# Designing a minibinder against an archaeal glycosyltransferase

Target, a glycosyltransferase from the TACK group, possibly one domain of it: MIVKVSFITFTKNSAGRISSLLDHIKDVVDEIIVVDGFSTDGTVEIAKRYGAKVYQRRPWGYVEPDRMFALKMCSHQWVLYLDDDERLCKKLKDEMKLFLRL

Starting binder, a 94-residue minibinder: QAIRVQGGADPKNKNMELAIKYMLLTVALKVARKYGFKKLIKKFRKVKKKLKKAIKKGVDSKSKEGKKVIKEARKLLKEFEKEVKKEKKKEKKQ

A model of the two together, with the target as the first chain:
Amino acid sequence: MIVKVSFITFTKNSAGRISSLLDHIKDVVDEIIVVDGFSTDGTVEIAKRYGAKVYQRRPWGYVEPDRMFALKMCSHQWVLYLDDDERLCKKLKDEMKLFLRL
Amino acid sequence: QAIRVQGGADPKNKNMELAIKYMLLTVALKVARKYGFKKLIKKFRKVKKKLKKAIKKGVDSKSKEGKKVIKEARKLLKEFEKEVKKEKKKEKKQ
Repeated sequence: MIVKVSFITFTKNSAGRISSLLDHIKDVVDEIIVVDGFSTDGTVEIAKRYGAKVYQRRPWGYVEPDRMFALKMCSHQWVLYLDDDERLCKKLKDEMKLFLRL
Repeated sequence: QAIRVQGGADPKNKNMELAIKYMLLTVALKVARKYGFKKLIKKFRKVKKKLKKAIKKGVDSKSKEGKKVIKEARKLLKEFEKEVKKEKKKEKKQ
């Protein structure tokens, strides 16, 4: 592949949303990084089933420490970040599927 | 070089589509060089520079300026797709 994409999301008790998010993104990324705030509802187990690299950290009151940590864990130059309630629109995802896999 | 494509409600995520188009044109440019699509290579470099500049300025993808550059990028990606399809047809049929 010409370019590879690392995906980041932050989770805390996200079991109701994480499967949908990861199903949505798995076809357009090459690595999944989940930074989890010590979920207790099965979030981590679900993420691991998708092959995600899961790192658990306490939520911070300070700006950016978890984002800086997540970036350090990424293996690839291109980084995509989504909140667990965000999705790429269909046109944009279809373009990514087409052109990232040339 | 680390290029961040970000989503979310955060104001800094306003340029997400610009950043994704920049990534896609980077891929397409590498493929265009492999196929020798000289006209497209020149067009891709030009639009990539516009995208990079817009991203650095913090242009909102949904603004008039952002939509204009995104439209230019989308048009080039469609032209590129047509050229790749032509080359693949030639390889398969003859």

All structures here were modelled, and each verdict on binding was judged from those models, not measured. Each step was compared with the parent, meaning the best design up to that point.

## The site and the starting interface

The target site was largely greasy. A strand ran from W78 to L82, a helix offered L92, M96, F99 and L100, and V3 and L102 lay at the margins. Charge was scattered around it: R67, E86, K91 and E95.

The starting binder met this site with three elements. Its first strand (I3, R4, V5) paired backbone to backbone with target Q77, V79 and Y81. Its helix 1 set I20 on L92 and M96, L24 on E95, M96, F99 and L100, and Y22 on W78, while K21 formed a salt bridge with E95. Its helix 3 added L77, F80 and E81 against F99, L102 and L98.

## The middle of helix 1

Adding L24F to the binder was predicted to make binding far weaker, so the parent stayed. L24 had packed on target E95, M96, F99 and L100. With F24 the model gave no reliable placement, so no new contacts can be described. Phenylalanine is bulkier than leucine, and a lack of room is a plausible cause.

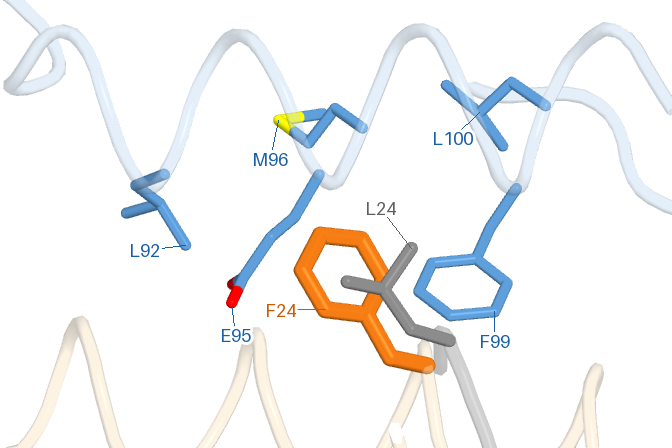
L24F near target L92, E95, M96, F99 and L100, with the old side chain gray, the new one orange and the target's residues blue. Throughout, dashed lines are the polar contacts of just the one model drawn; only those that persist from model to model count as bonds in the text.

The binder with I20R was expected to bind the target far less avidly than the parent, and it was dropped. I20 had sat on target L92 and M96, both greasy. R20 could not be placed with confidence either. The likely problem is a charged side chain where the target offers hydrophobic ones.

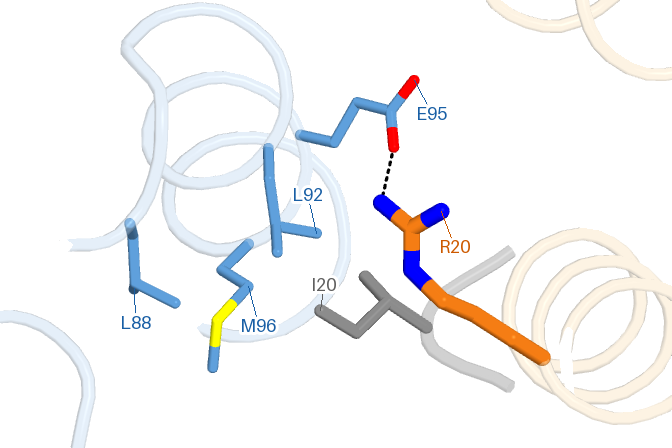
I20R near target L88, L92, E95 and M96.

The effect of I20V/L24I on binding, judged against the parent, was a predicted reduction, and the parent was kept. V20 still touched L92 and M96. I24 held E95, M96 and F99 but lost L100. Valine is smaller than isoleucine, so thinner packing may have contributed, but the pair does not show which mutation cost more.

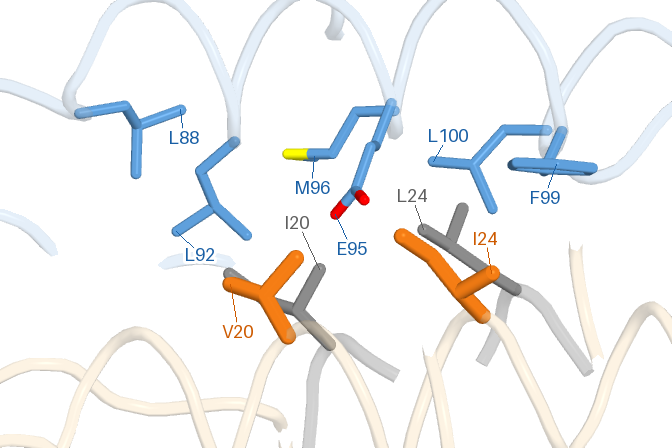
I20V and L24I near target L88, L92, E95, M96, F99 and L100.

The affinity conferred by Y22M/L24F was predicted to trail the parent's by a wide margin, so nothing was carried forward. Y22 had packed on target W78, and L24 on its usual four residues. Neither replacement had a trustworthy position. L24F had already failed this badly by itself in the models, so the step says little about Y22M.

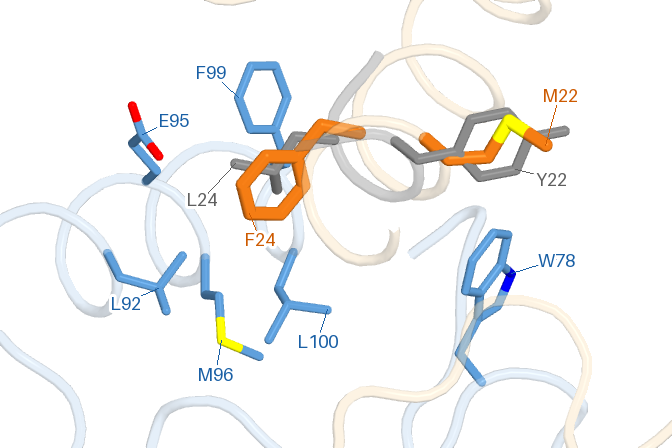
Y22M and L24F near target W78, L92, E95, M96, F99 and L100.

## The binder's N-terminus and the V3 side of helix 1

Adding A2K/A19M to the binder was predicted to make binding tighter, and the pair became the new parent. A2 had only grazed target Q77. K2 packed on C74, H76, Q77 and V79, and its side chain hydrogen-bonded to the backbone of C74. M19, like A19, made only slight contact with W78. The longer, polar lysine is the likelier source of the gain, though the mutations were never separated.

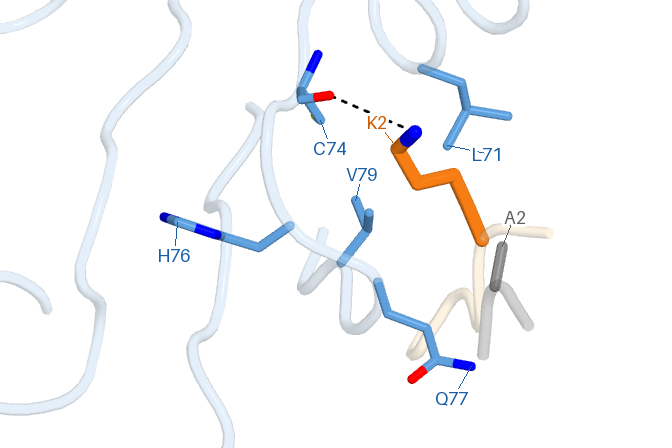
A2K near target L71, C74, H76, Q77 and V79.

The binder with V27N was expected to bind the target more avidly than the parent, and it took over that role. V27 had packed on target V3. N27 kept that contact and added side-chain hydrogen bonds to the backbone of V3 and F99. Valine's side chain cannot hydrogen-bond, so these new bonds probably explain the gain.

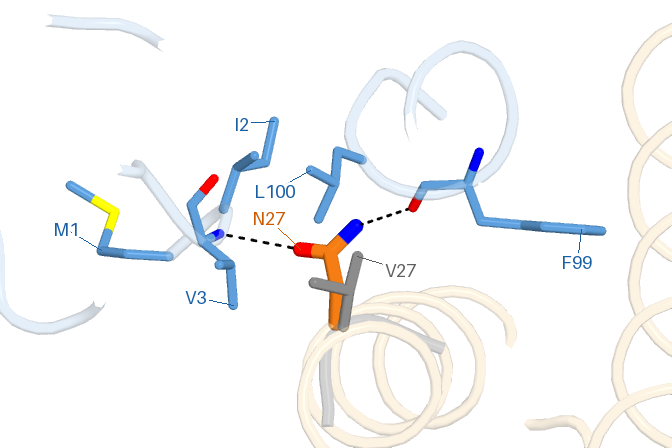
V27N near target M1, I2, V3, F99 and L100.

## Helix 1 again, with the first strand

The effect of E17R/L24M on binding, judged against the parent, was a large predicted reduction, and the parent stayed. E17 had packed on target L92, which R17 hardly met. M24 kept E95, M96 and F99 but lost L100. The weaker hold on these two leucines may have mattered, but the step cannot divide the blame.

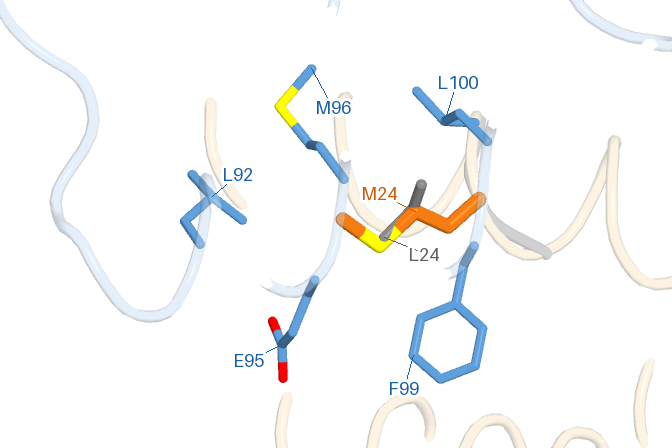
L24M near target L92, E95, M96, F99 and L100.

The affinity conferred by R4V/L24I was predicted to be about equal to the parent's, so the parent was retained. V4 packed on target L71 just as R4 had, and I24 kept all four of L24's contacts, L100 included. Preserved packing fits the flat result. It also suggests that isoleucine at 24 need not be costly by itself.

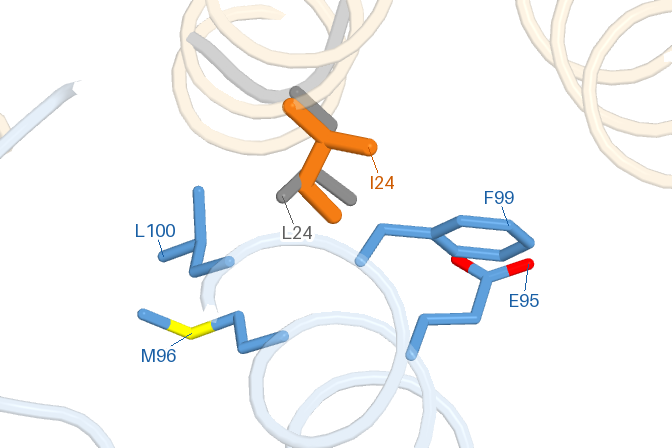
L24I near target E95, M96, F99 and L100.

Adding M19F to the binder was predicted to make binding weaker, and it was not kept. Both M19 and F19 merely brushed target W78. The contacts do not explain the loss.

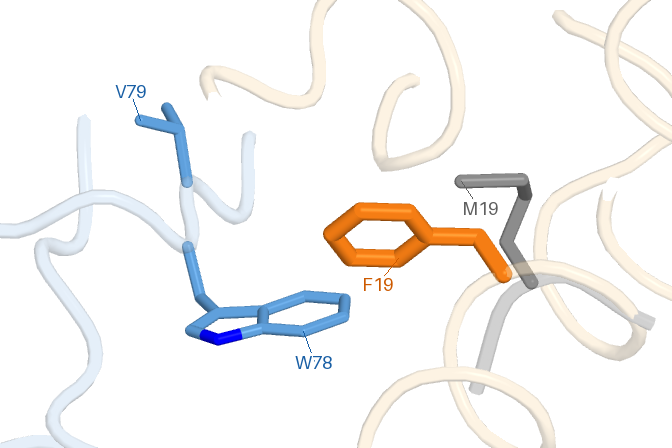
M19F near target W78 and V79.

## Helix 3 and the V3 pocket

The binder with V84I was expected to bind the target about as avidly as the parent, which remained in place. V84, on helix 3, had lightly touched target L102, and I84 made no lasting contact at all. With so little at stake there, a neutral result is unsurprising.

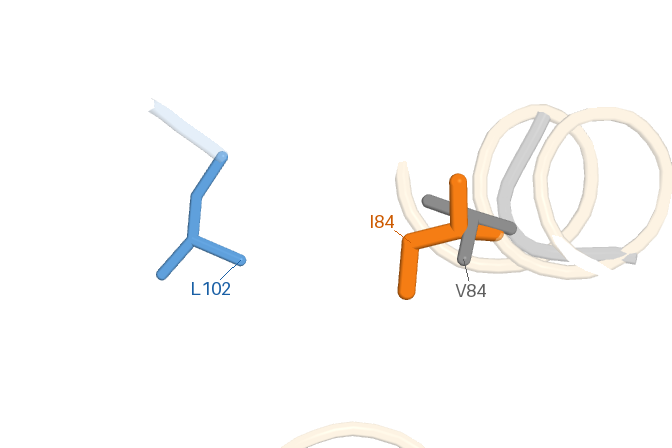
V84I near target L102.

The effect of N27I on binding, judged against the parent, was a large predicted reduction, and N27 was kept. I27 packed on target V3 and F99, but the side-chain hydrogen bonds to their backbones were gone. Elsewhere, K2 lost Q77 and M23 lost V5 and L100. Isoleucine cannot form such hydrogen bonds, which probably accounts for at least part of the drop.

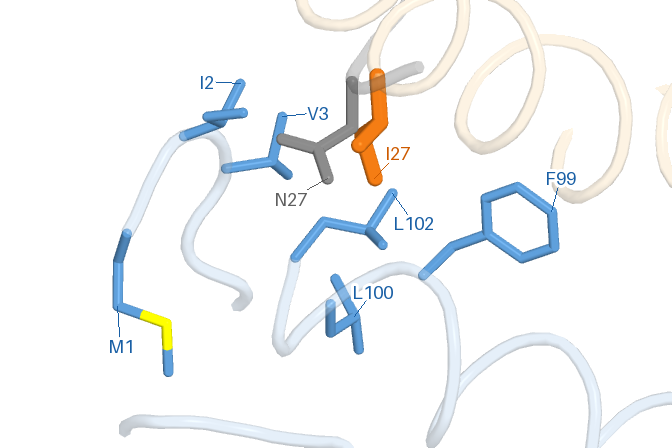
N27I near target M1, I2, V3, F99, L100 and L102.

## The strand edge and the L92/M96 patch

The affinity conferred by V5E/I20V was predicted to trail the parent's, and the parent was kept. V5 had paired through its backbone with target V79 and Y81 and packed on L80. E5 made no steady contact, the binder shifted, and A9 took up backbone bonds with V79 and Y81. K2 also lost C74 and Q77. V20 still reached L92 and M96. A charged side chain suits greasy L80 poorly, a likely factor, though I20V was changed too.

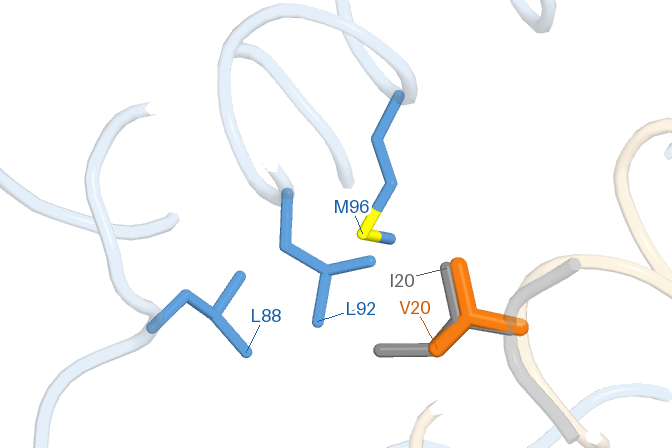
I20V near target L88, L92 and M96.

Adding I20M/E81R to the binder was predicted to make binding far weaker, so the parent stayed. M20 still packed on target L92 and M96. R81 kept L98 but lost F99, while M16 lost L88 and M23 lost V5. These modest changes do not clearly explain so large a drop, nor do they show which mutation caused it.

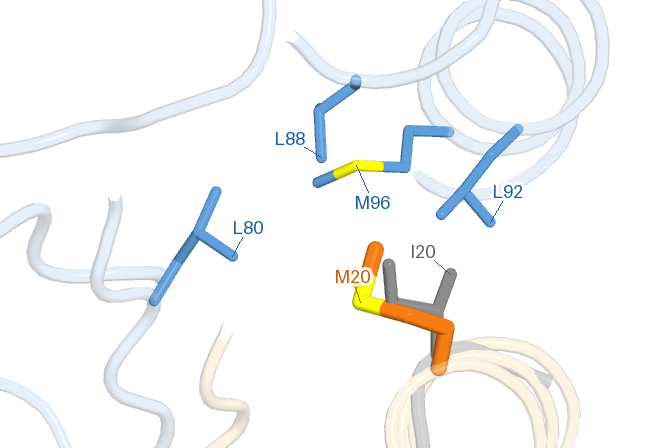
I20M near target L80, L88, L92 and M96.

The binder with I20R/N27E was expected to bind the target far less avidly than the parent, and it was rejected. I20 had covered L92 and M96, and N27 had bonded to the backbone of V3 and F99. Neither new side chain could be located reliably. I20R alone had produced a similarly large predicted loss, so the effect of N27E remains unknown.

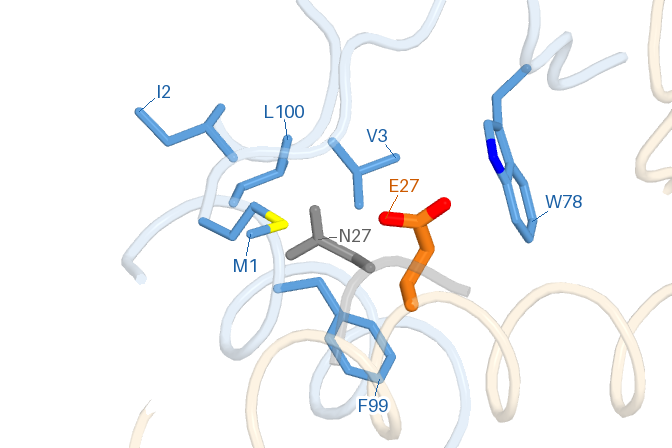
N27E near target M1, I2, V3, W78, F99 and L100.

The effect of V5I/K88R on binding, judged against the parent, was a predicted improvement, and the pair was carried forward. I5 kept V5's backbone bonds with target V79 and Y81 and its packing on L80, and added W78. R88 only skimmed L102, where K88 had made no steady contact. Isoleucine's extra bulk on a greasy surface is the likelier cause, but the two were not tested apart.

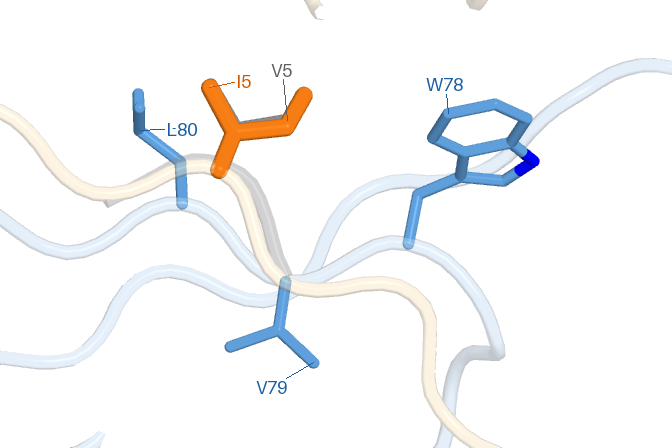
V5I near target W78, V79 and L80.

## The outer strand positions

The affinity conferred by R4V/E83A was predicted to be about equal to the parent's, so the parent did not change. V4 again packed on target L71 as R4 had, and position 83 met nothing steady before or after. K2 gained a side-chain hydrogen bond to the backbone of H76, and Q6 one to R67, with no visible benefit overall.

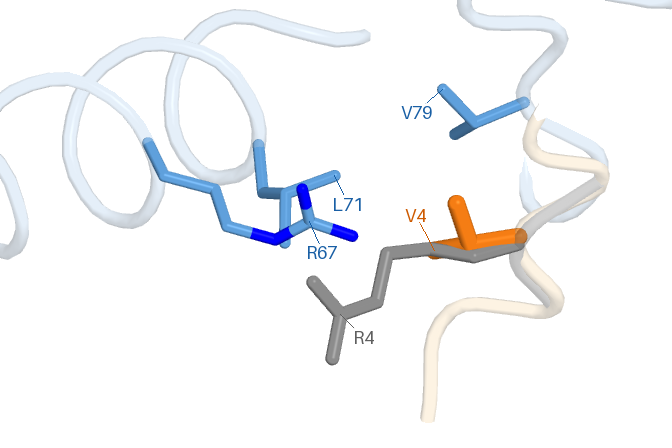
R4V near target R67, L71 and V79.

Adding I3M/Q6Y to the binder was predicted to make binding no different, and the parent stood. M3 kept I3's backbone bonds with target Q77 and V79 and its packing on Q77 and W78. Y6 held Y81, as Q6 had, and also met R67. The largely conserved contacts fit the neutral outcome.

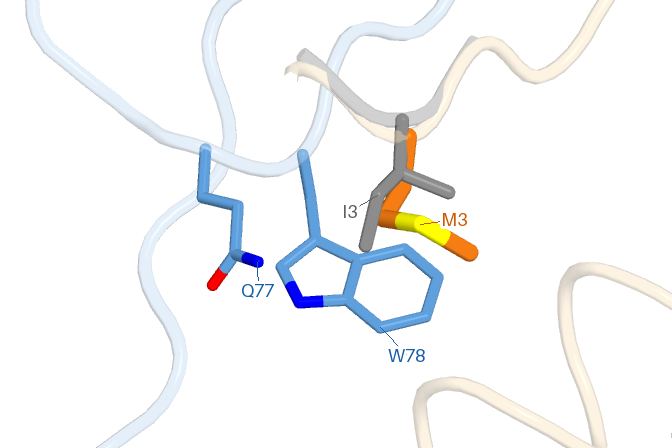
I3M near target Q77 and W78.

## The final design

The best design was the parent from the V5I/K88R step, carrying A2K, A19M, V27N, V5I and K88R. It was predicted to bind far better than the starting binder, with a confidently modelled interface: QKIRIQGGADPKNKNMELMIKYMLLTNALKVARKYGFKKLIKKFRKVKKKLKKAIKKGVDSKSKEGKKVIKEARKLLKEFEKEVKKERKKEKKQ

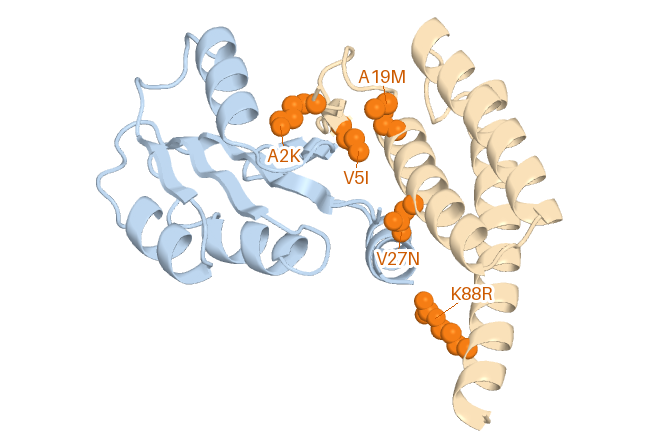
The whole final complex, with the target pale blue, the binder pale orange and the side chains that differ from the start as orange spheres.

## What this target wants from a binder

The predictions favor a greasy core on helix 1. Position 20 faces L92 and M96 and calls for a hydrophobic side chain. Arginine there was very costly, while valine and methionine appeared only in losing pairs, so isoleucine is the safest choice. Position 24 favors leucine. Isoleucine passed in one pair and not in another, methionine was tried only in a failing pair, and phenylalanine is best avoided.

Position 27 wants a small polar side chain that can hydrogen-bond to the backbone of V3 and F99. Asparagine was predicted to beat both valine and isoleucine.

On the strand, position 5 favors a bulky aliphatic residue over W78 and L80, and glutamate looks unwise, although both variants were tested in pairs. Lysine at position 2 probably helps by reaching C74 and its neighbors. Position 4 seems tolerant, since arginine and valine both packed on L71 with similar predicted results.

At position 19 phenylalanine is disfavored for reasons the contacts leave open, and position 84 appears to matter little. The K21 salt bridge with E95 and the packing of L77 and F80 on F99 persisted in the final model, but were never tested by mutation. Keeping them is a sensible default, not a demonstrated need.